User: The target is Clostridial hydrophobic W, from Streptomycetaceae: MRKSPTMALAGALLALGSSLVGVGTARAAGSGQSGAGTAQAAANRVVCYEAHVAGIGWESAYSCNGAMAGTTGEGRAVEALRFVTVGMSGLCARAHVSTIGWQPWICVGDNATLEIGTTGQSLPIEAVEFQTQGGSVAANAHLSGYGWQGWVAGGRITVGTTGQNRSIEAIMVTP

The starting antibody Fv, numbered sequentially along each chain, is: VH: EVQLVESGGGLVQPKGSLKLSCAASGFTFSDTEMNWVRQAPGKGLEWVARIRNKPYGYVTYYADSVKDRFTISRDDSQSMLYLQMNNLKTEDTAMYYCVRSNKTYWGQGTSVTVSS VL: DIQMTQSPASLSASVGETVTITCRASGNLLNKVAWFQQKQGKSPQLLVYNANTLDDGVPSRFSGSGSGTQYSLKINSLQPEDFGSYYCQHSTPDGLTFGGGTKLEIK

A model of the two together, with the target as the first chain:
Amino acid sequence: MRKSPTMALAGALLALGSSLVGVGTARAAGSGQSGAGTAQAAANRVVCYEAHVAGIGWESAYSCNGAMAGTTGEGRAVEALRFVTVGMSGLCARAHVSTIGWQPWICVGDNATLEIGTTGQSLPIEAVEFQTQGGSVAANAHLSGYGWQGWVAGGRITVGTTGQNRSIEAIMVTP
Amino acid sequence: EVQLVESGGGLVQPKGSLKLSCAASGFTFSDTEMNWVRQAPGKGLEWVARIRNKPYGYVTYYADSVKDRFTISRDDSQSMLYLQMNNLKTEDTAMYYCVRSNKTYWGQGTSVTVSS
Amino acid sequence: DIQMTQSPASLSASVGETVTITCRASGNLLNKVAWFQQKQGKSPQLLVYNANTLDDGVPSRFSGSGSGTQYSLKINSLQPEDFGSYYCQHSTPDGLTFGGGTKLEIK
Repeated sequence: MRKSPTMALAGALLALGSSLVGVGTARAAGSGQSGAGTAQAAANRVVCYEAHVAGIGWESAYSCNGAMAGTTGEGRAVEALRFVTVGMSGLCARAHVSTIGWQPWICVGDNATLEIGTTGQSLPIEAVEFQTQGGSVAANAHLSGYGWQGWVAGGRITVGTTGQNRSIEAIMVTP
Repeated sequence: EVQLVESGGGLVQPKGSLKLSCAASGFTFSDTEMNWVRQAPGKGLEWVARIRNKPYGYVTYYADSVKDRFTISRDDSQSMLYLQMNNLKTEDTAMYYCVRSNKTYWGQGTSVTVSS
Repeated sequence: DIQMTQSPASLSASVGETVTITCRASGNLLNKVAWFQQKQGKSPQLLVYNANTLDDGVPSRFSGSGSGTQYSLKINSLQPEDFGSYYCQHSTPDGLTFGGGTKLEIK
């Protein structure tokens, strides 16, 4: 009934494409990082993303394949997200933005930047929908006042909520 | 006004150690990721190490050339960035810059010479 | 590992000319490319980030462009203060990679 403590699976399936995200981290050691077998499975499919975080702005480093973008325990909303994919035939996404509602779907091919949400307006993203051209995508979101909601996977998925005034504070996305 | 002031450079023998410091002011240090970047005399820029800020778990990253010899660290209460350099080699000779990631600012640099 | 090749390595130009410096990579840079100017004896200064965003206070004669594996810095109508070295930089989760640099000298 009570949710288990939400352990970030940030390293459970780290995309290692050409990146060693989290390999040297002592705090996140092993618990959220990719293993050898999972690195093989994700080698050709990559999703990378960065968050525009309230008070911080755009993150200086992007996260890939299950690594966390955004913050937890800080009370800081994600206001915008950028995505780039490789080996996935692109990605479609849209954000539900506080006071605005759902933005239109934006679809881009691999290697192009997909941006959703807003900047400079202090408007949180409350939910994100993803749609793939084939295969699946998985995501998890940390929600204000709630914590990690749990992983959702499929060809069209939604993380976050609408109509509850809950911002997304962090997100993890993996192919 | 943003300032990044490096110190602790100098002349050191091979296999020796040195600790560089960078004093930050003019911005909220704890909100930023920090880097060390070096430039050998007459050469280009080479990234050395990165440390993320507290909201991101203080995760560290290193260039392969310095991995296991150098340690980046920070003290947010004093707005200080550090680079502990061990087992120094002549190829570590460079100007070392303290660099804020977002929005990028470069310090003035501190010179390290590794020579016997 | 992504390899970055910056060209040209050196360039002579006159005040008033337009120059372009190019950074090419062995793999997709995900538009995470910055350009820096370094004057003799000084530390580098940011010009452009995220491929095409001009930093505050940078003259509009500078512009960045590109995507994927190729990025360029263009300087229109060179001024005396524009001579120096220029570097492209790619940012990854693991760290930073710099191009080899371009020395821009007065003709």

Every structure and verdict on binding here comes from computation, not from experiment.

The first candidate is VH Y56E. How does it fare?

Reply: The starting design has no reliable pose, so VH Tyr56 has no contacts to describe. The candidate is a poorer predicted binder. It cannot be placed with confidence either, leaving the result unexplained, and the start remains the running best.

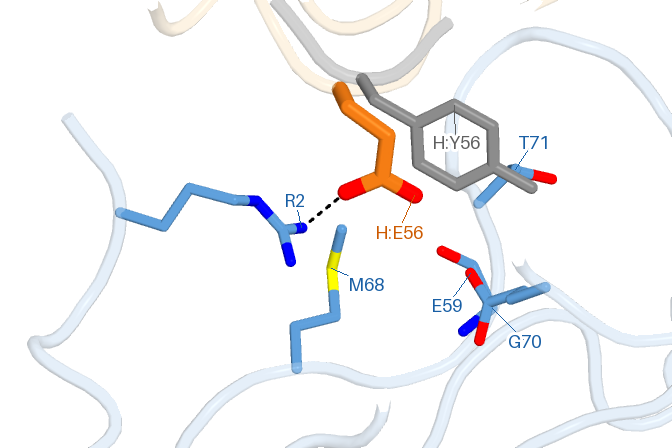
VH Y56E is shown with target Glu59, Gly70 and Thr71, with the old side chain gray, the new one orange and the target's residues blue. These views use one predicted model apiece and draw its polar contacts as dashes; the description keeps to bonds found in a majority of the models.

User: What about VH R50L together with VH Y56D?

Reply: Neither Arg50 nor Tyr56, both in CDR-H2, has a dependable partner. The pair is expected to hurt. The pose stays uncertain, and the two effects cannot be separated.

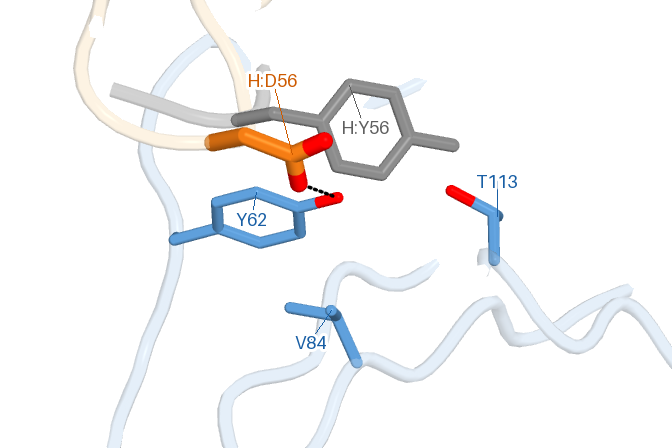
VH Y56D appears with target Tyr62, Val84 and Thr113.

User: And a small, neutral residue there, VH Y56S?

Reply: Again the tyrosine's contacts are unknown. This candidate is inferior by the score. No trustworthy pose emerges, though the result suggests that added charge is not the only difficulty in replacing this ring.

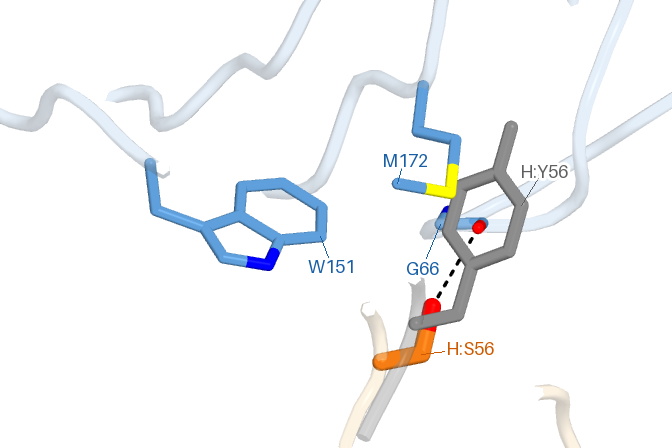
VH Y56S is drawn with target Gly66, Trp151 and Met172.

User: How do VH G57D and VL S91E do together?

Reply: VH Gly57 lies in CDR-H2 and VL Ser91 in CDR-L3, neither with assignable contacts. The substitutions are predicted to weaken binding. Both add negative charge, but without a settled pose the cause is unclear.

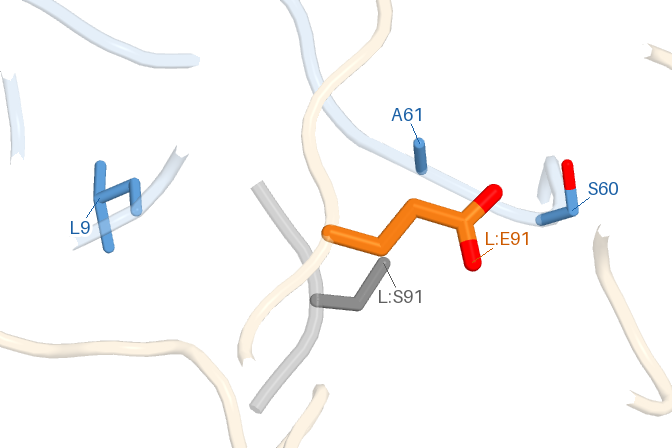
VL S91E is shown with target Leu9, Ser60 and Ala61.

User: What happens with VH R52W and VH P55S?

Reply: What Arg52 and Pro55 of CDR-H2 touch is uncertain. The candidate is a poorer predicted binder, and its placement is too doubtful to say why.

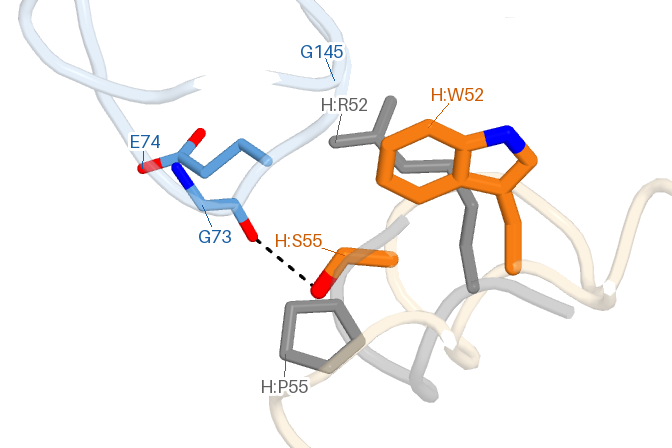
VH R52W and P55S appear with target Gly73, Glu74 and Gly145.

User: What does VL N28D do?

Reply: Asn28, in CDR-L1, has no established partner in the starting design. Exchanging its amide for an acid is expected to hurt. There is still no dependable pose to interpret, so the start stands unchanged.

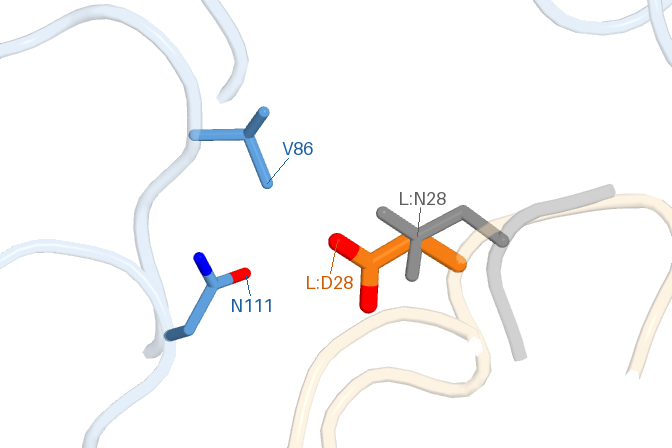
VL N28D is drawn with target Val86 and Asn111.

User: How about VH D31N with VH E33D?

Reply: Asp31 and Glu33 are acidic CDR-H1 residues with no reliable contacts. This candidate is a far better predicted binder and becomes the running best, carrying both substitutions forward.

The Fv now takes a confident pose. VH Asn31 rests against target Gly55 and Ile56, and hydrogen bonds to the Gly55 backbone and to Arg76. VH Asp33 lies against target Ser60 and hydrogen bonds to it. An amide can both donate and accept hydrogen bonds, which may suit the first site, while the shorter acid may fit the second. Neither substitution can be credited alone.

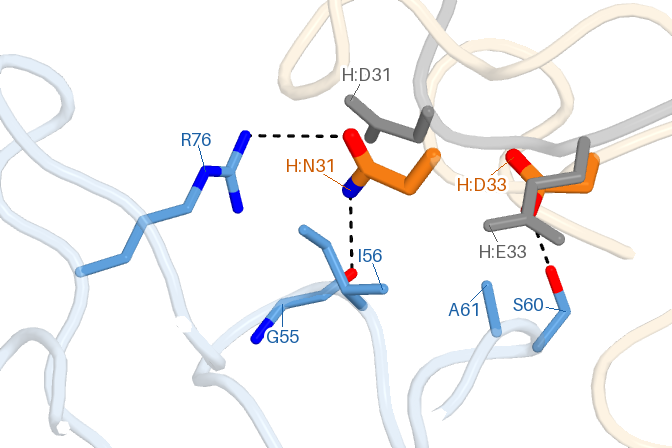
VH D31N and E33D are shown with target Gly55, Ile56, Ser60 and Arg76.

User: On that background, what does VH R50Y do?

Reply: VH Arg50 only grazes target Ser60. The substitution is predicted to strengthen binding and joins the running best. The pose shifts, and VH Tyr50 hydrogen bonds to that serine. The gain may come from this bond, or from replacing a flexible, charged side chain that does little at the interface.

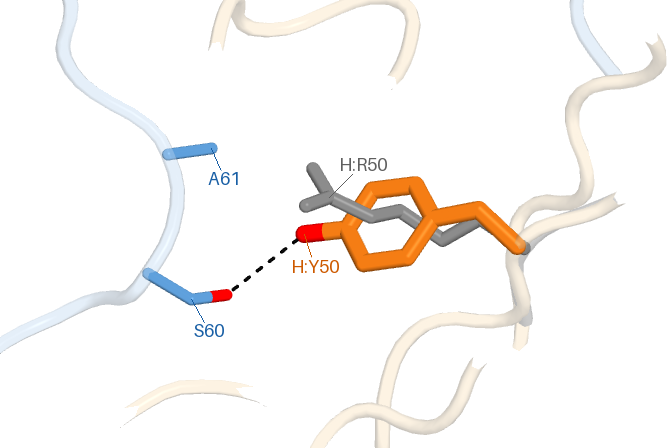
VH R50Y appears with target Ser60 and Ala61.

User: What about VH Y56F plus VH S101T?

Reply: VH Tyr56 now hydrogen bonds to target Glu59 and sits against Glu59 and Thr71, while VH Ser101 in CDR-H3 just brushes target Ser60. The candidate is far inferior by the score. In a shifted pose, VH Phe56 contacts target Glu59, Gly70 and Thr71 without the hydrogen bond, and VH Thr101 remains marginal. The missing hydroxyl is a plausible cause, although the threonine may contribute.

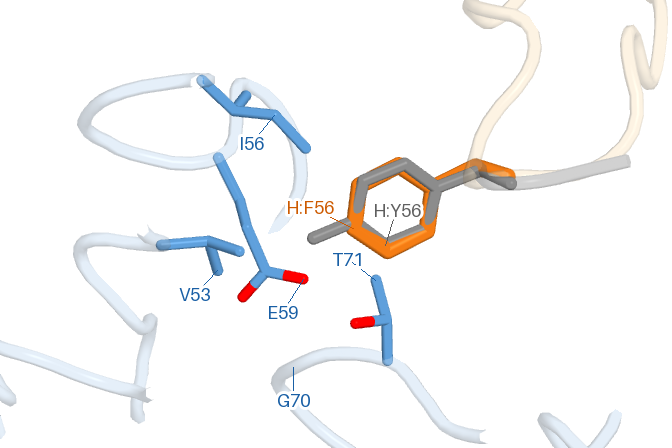
VH Y56F is drawn with target Glu59, Gly70 and Thr71.

User: How does VL N28S fare?

Reply: VL Asn28 touches target Val21 and hydrogen bonds to target Asn111. Serine is expected to hurt greatly. It keeps the bond but loses the valine contact, and the pose moves. VL Leu30 gains contact with target Tyr49, Arg82 and Phe83, but VL Asn31 loses its bond to the target Asn111 backbone and VL Lys32 leaves target Tyr62. The shorter side chain probably seats CDR-L1 less well overall.

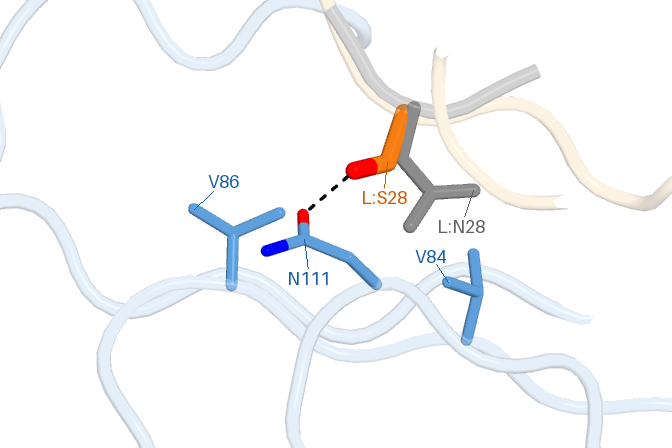
VL N28S is shown with target Val84, Val86 and Asn111.

User: And VH P55K?

Reply: VH Pro55 nestles against target Ile56 and Glu74. The candidate is a much poorer predicted binder. Lysine forms a salt bridge with target Glu59 and a hydrogen bond to the target Gly70 backbone, but the pose shifts, the proline's contacts go, and VH Tyr50 loses its bond to target Ser60. The new polar contacts apparently cannot make up for a compact ring that may also shape the loop.

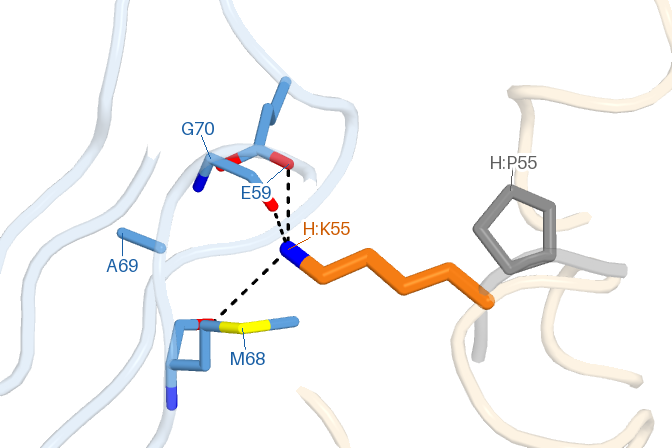
VH P55K appears with target Glu59, Met68, Ala69 and Gly70.

User: What does reversing a charge with VH R52E do?

Reply: VH Arg52 makes only glancing contact with target Ser60 and Ala61. The substitution is predicted to weaken binding sharply. The Fv adopts a different pose, with VH Glu52 touching and hydrogen bonding to target Thr6. An acid may be unwelcome near a target patch containing Glu59 and Glu74, or the arginine may support its own loop; its sparse contacts do not settle this.

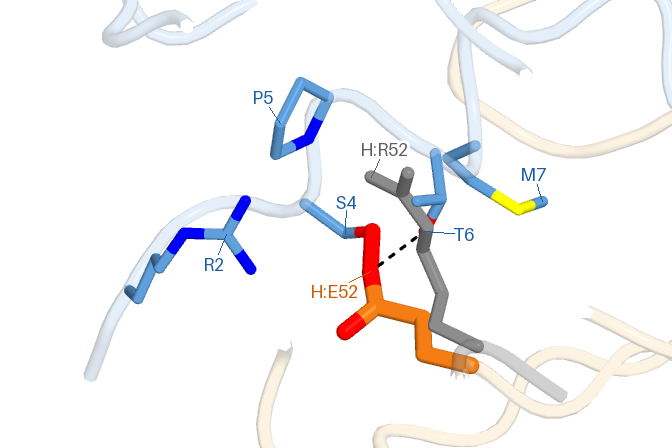
VH R52E is drawn with target Arg2, Pro5 and Thr6.

User: How does VH Y56E behave on the present running best?

Reply: The tyrosine here lies against target Glu59 and Thr71 and hydrogen bonds to the former. The candidate is far inferior by the score. It no longer has a reliable pose, probably because it removes the ring and brings a negative charge toward target Glu59.

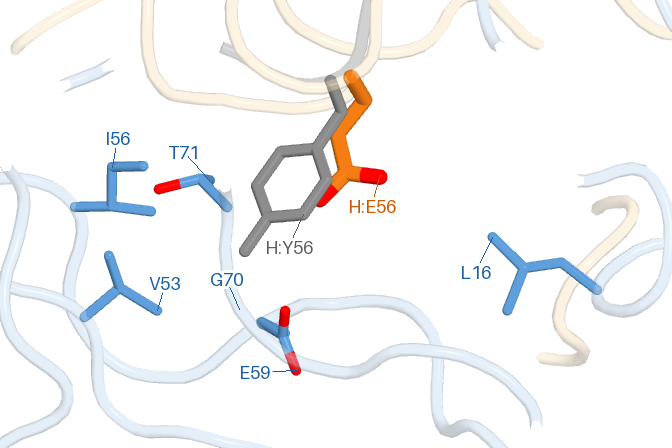
VH Y56E, laid onto the earlier design's pose, is shown with target Glu59, Gly70 and Thr71.

User: What about VH N31R with VH P55V?

Reply: VH Asn31 bonds to the target's Gly55 backbone and Arg76 and touches its Ile56, while VH Pro55 meets target Ile56 and Glu74. The pair is expected to hurt. In a shifted pose, VH Arg31 keeps the backbone bond and lies against target Gly55 and Ile56, but puts a positive charge near target Arg76. VH Val55 keeps the proline's partners and adds target Thr71. Repulsion is the likelier cause, though neither substitution is tested alone.

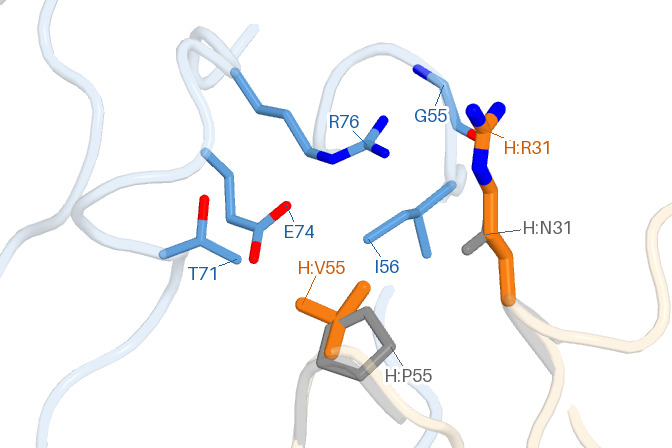
VH N31R and P55V appear with target Gly55, Ile56, Thr71, Glu74 and Arg76.

User: And VH Y56L?

Reply: This replaces the tyrosine that bonds to target Glu59 and leans on target Thr71. The candidate is a far poorer predicted binder, and its pose becomes uncertain. Hydrophobic bulk alone seems insufficient, since leucine has neither the flat ring nor the hydroxyl.

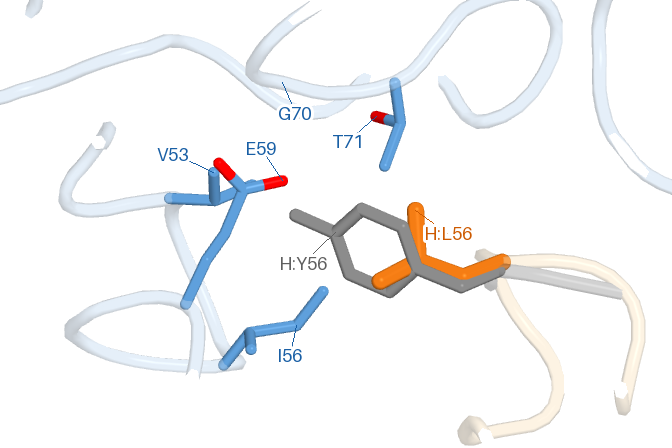
VH Y56L is drawn with target Ile56, Glu59 and Thr71.

User: What happens with VH D33Q?

Reply: VH Asp33 touches target Ser60 and hydrogen bonds to it. Glutamine is predicted to weaken binding considerably. It still touches the serine, but the pose shifts, and neither it nor VH Tyr50 bonds there. The longer, neutral side chain probably misplaces its polar end, consistent with a preference for a short residue here.

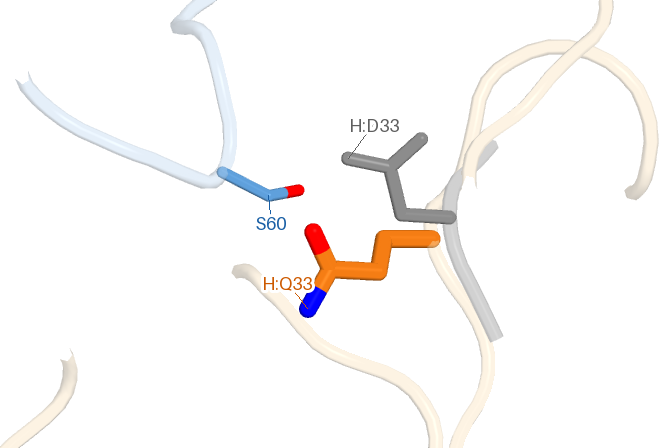
VH D33Q is shown with target Ser60.

User: How does VL L96W do?

Reply: VL Leu96, in CDR-L3, has no consistent contact with the target. The candidate is superior by the score and becomes the running best. The tryptophan only brushes target Lys3, the pose shifts, and VH Tyr50 loses its bond to target Ser60, so that bond appears dispensable. These contacts do not explain the gain; the larger ring might alter how VH and VL fit together.

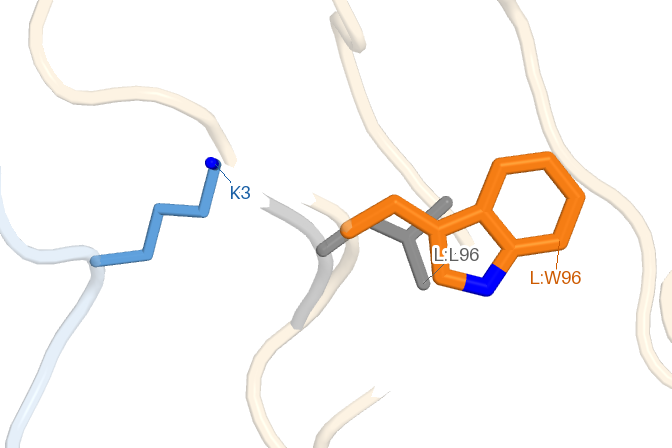
VL L96W appears with target Lys3.

User: Which design is best overall?

Reply: It carries VH D31N, E33D and R50Y with VL L96W. It is a far better predicted binder than the start, with a confidently modelled interface: VH: EVQLVESGGGLVQPKGSLKLSCAASGFTFSNTDMNWVRQAPGKGLEWVAYIRNKPYGYVTYYADSVKDRFTISRDDSQSMLYLQMNNLKTEDTAMYYCVRSNKTYWGQGTSVTVSS VL: DIQMTQSPASLSASVGETVTITCRASGNLLNKVAWFQQKQGKSPQLLVYNANTLDDGVPSRFSGSGSGTQYSLKINSLQPEDFGSYYCQHSTPDGWTFGGGTKLEIK

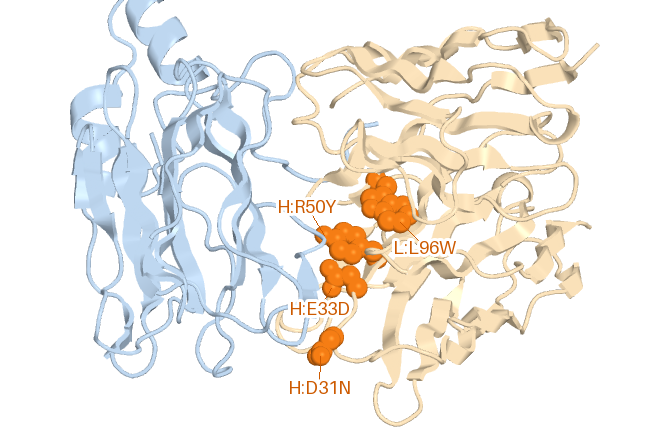
The whole final complex is shown with the target pale blue, the binder pale orange and the side chains that differ from the start as orange spheres.

User: What does this target want from a binder?

Reply: In CDR-H1, the predictions favor short polar side chains, introduced here as a pair: VH Asn31 for the target's Gly55 backbone and Arg76, and VH Asp33 for its Ser60. In CDR-H2, they favor compact VH Pro55 against target Ile56 and Glu74, and the ring and hydroxyl of VH Tyr56 at target Glu59 and Thr71. Aromatic residues at VH 50 and VL 96 are expected to help despite little direct contact.

Other modelled contacts come from unchanged residues. VH Asn102 bonds to the target Trp58 backbone, and framework VH Trp47 meets target Lys3. VL Leu30, Lys32, Thr92 and Pro93 gather around target Tyr62, with the lysine also forming a salt bridge to target Glu50. VL Asn28 and Asn31 hydrogen bond to target Asn111, the latter also to target Thr113.

The predictions disfavor replacing VH Tyr56, an acid at VH 52, lysine at VH 55, glutamine at VH 33, serine or aspartate at VL 28, and probably a positive charge beside target Arg76. They favor preserving the fit of both chains over adding one salt bridge or hydrogen bond at its expense.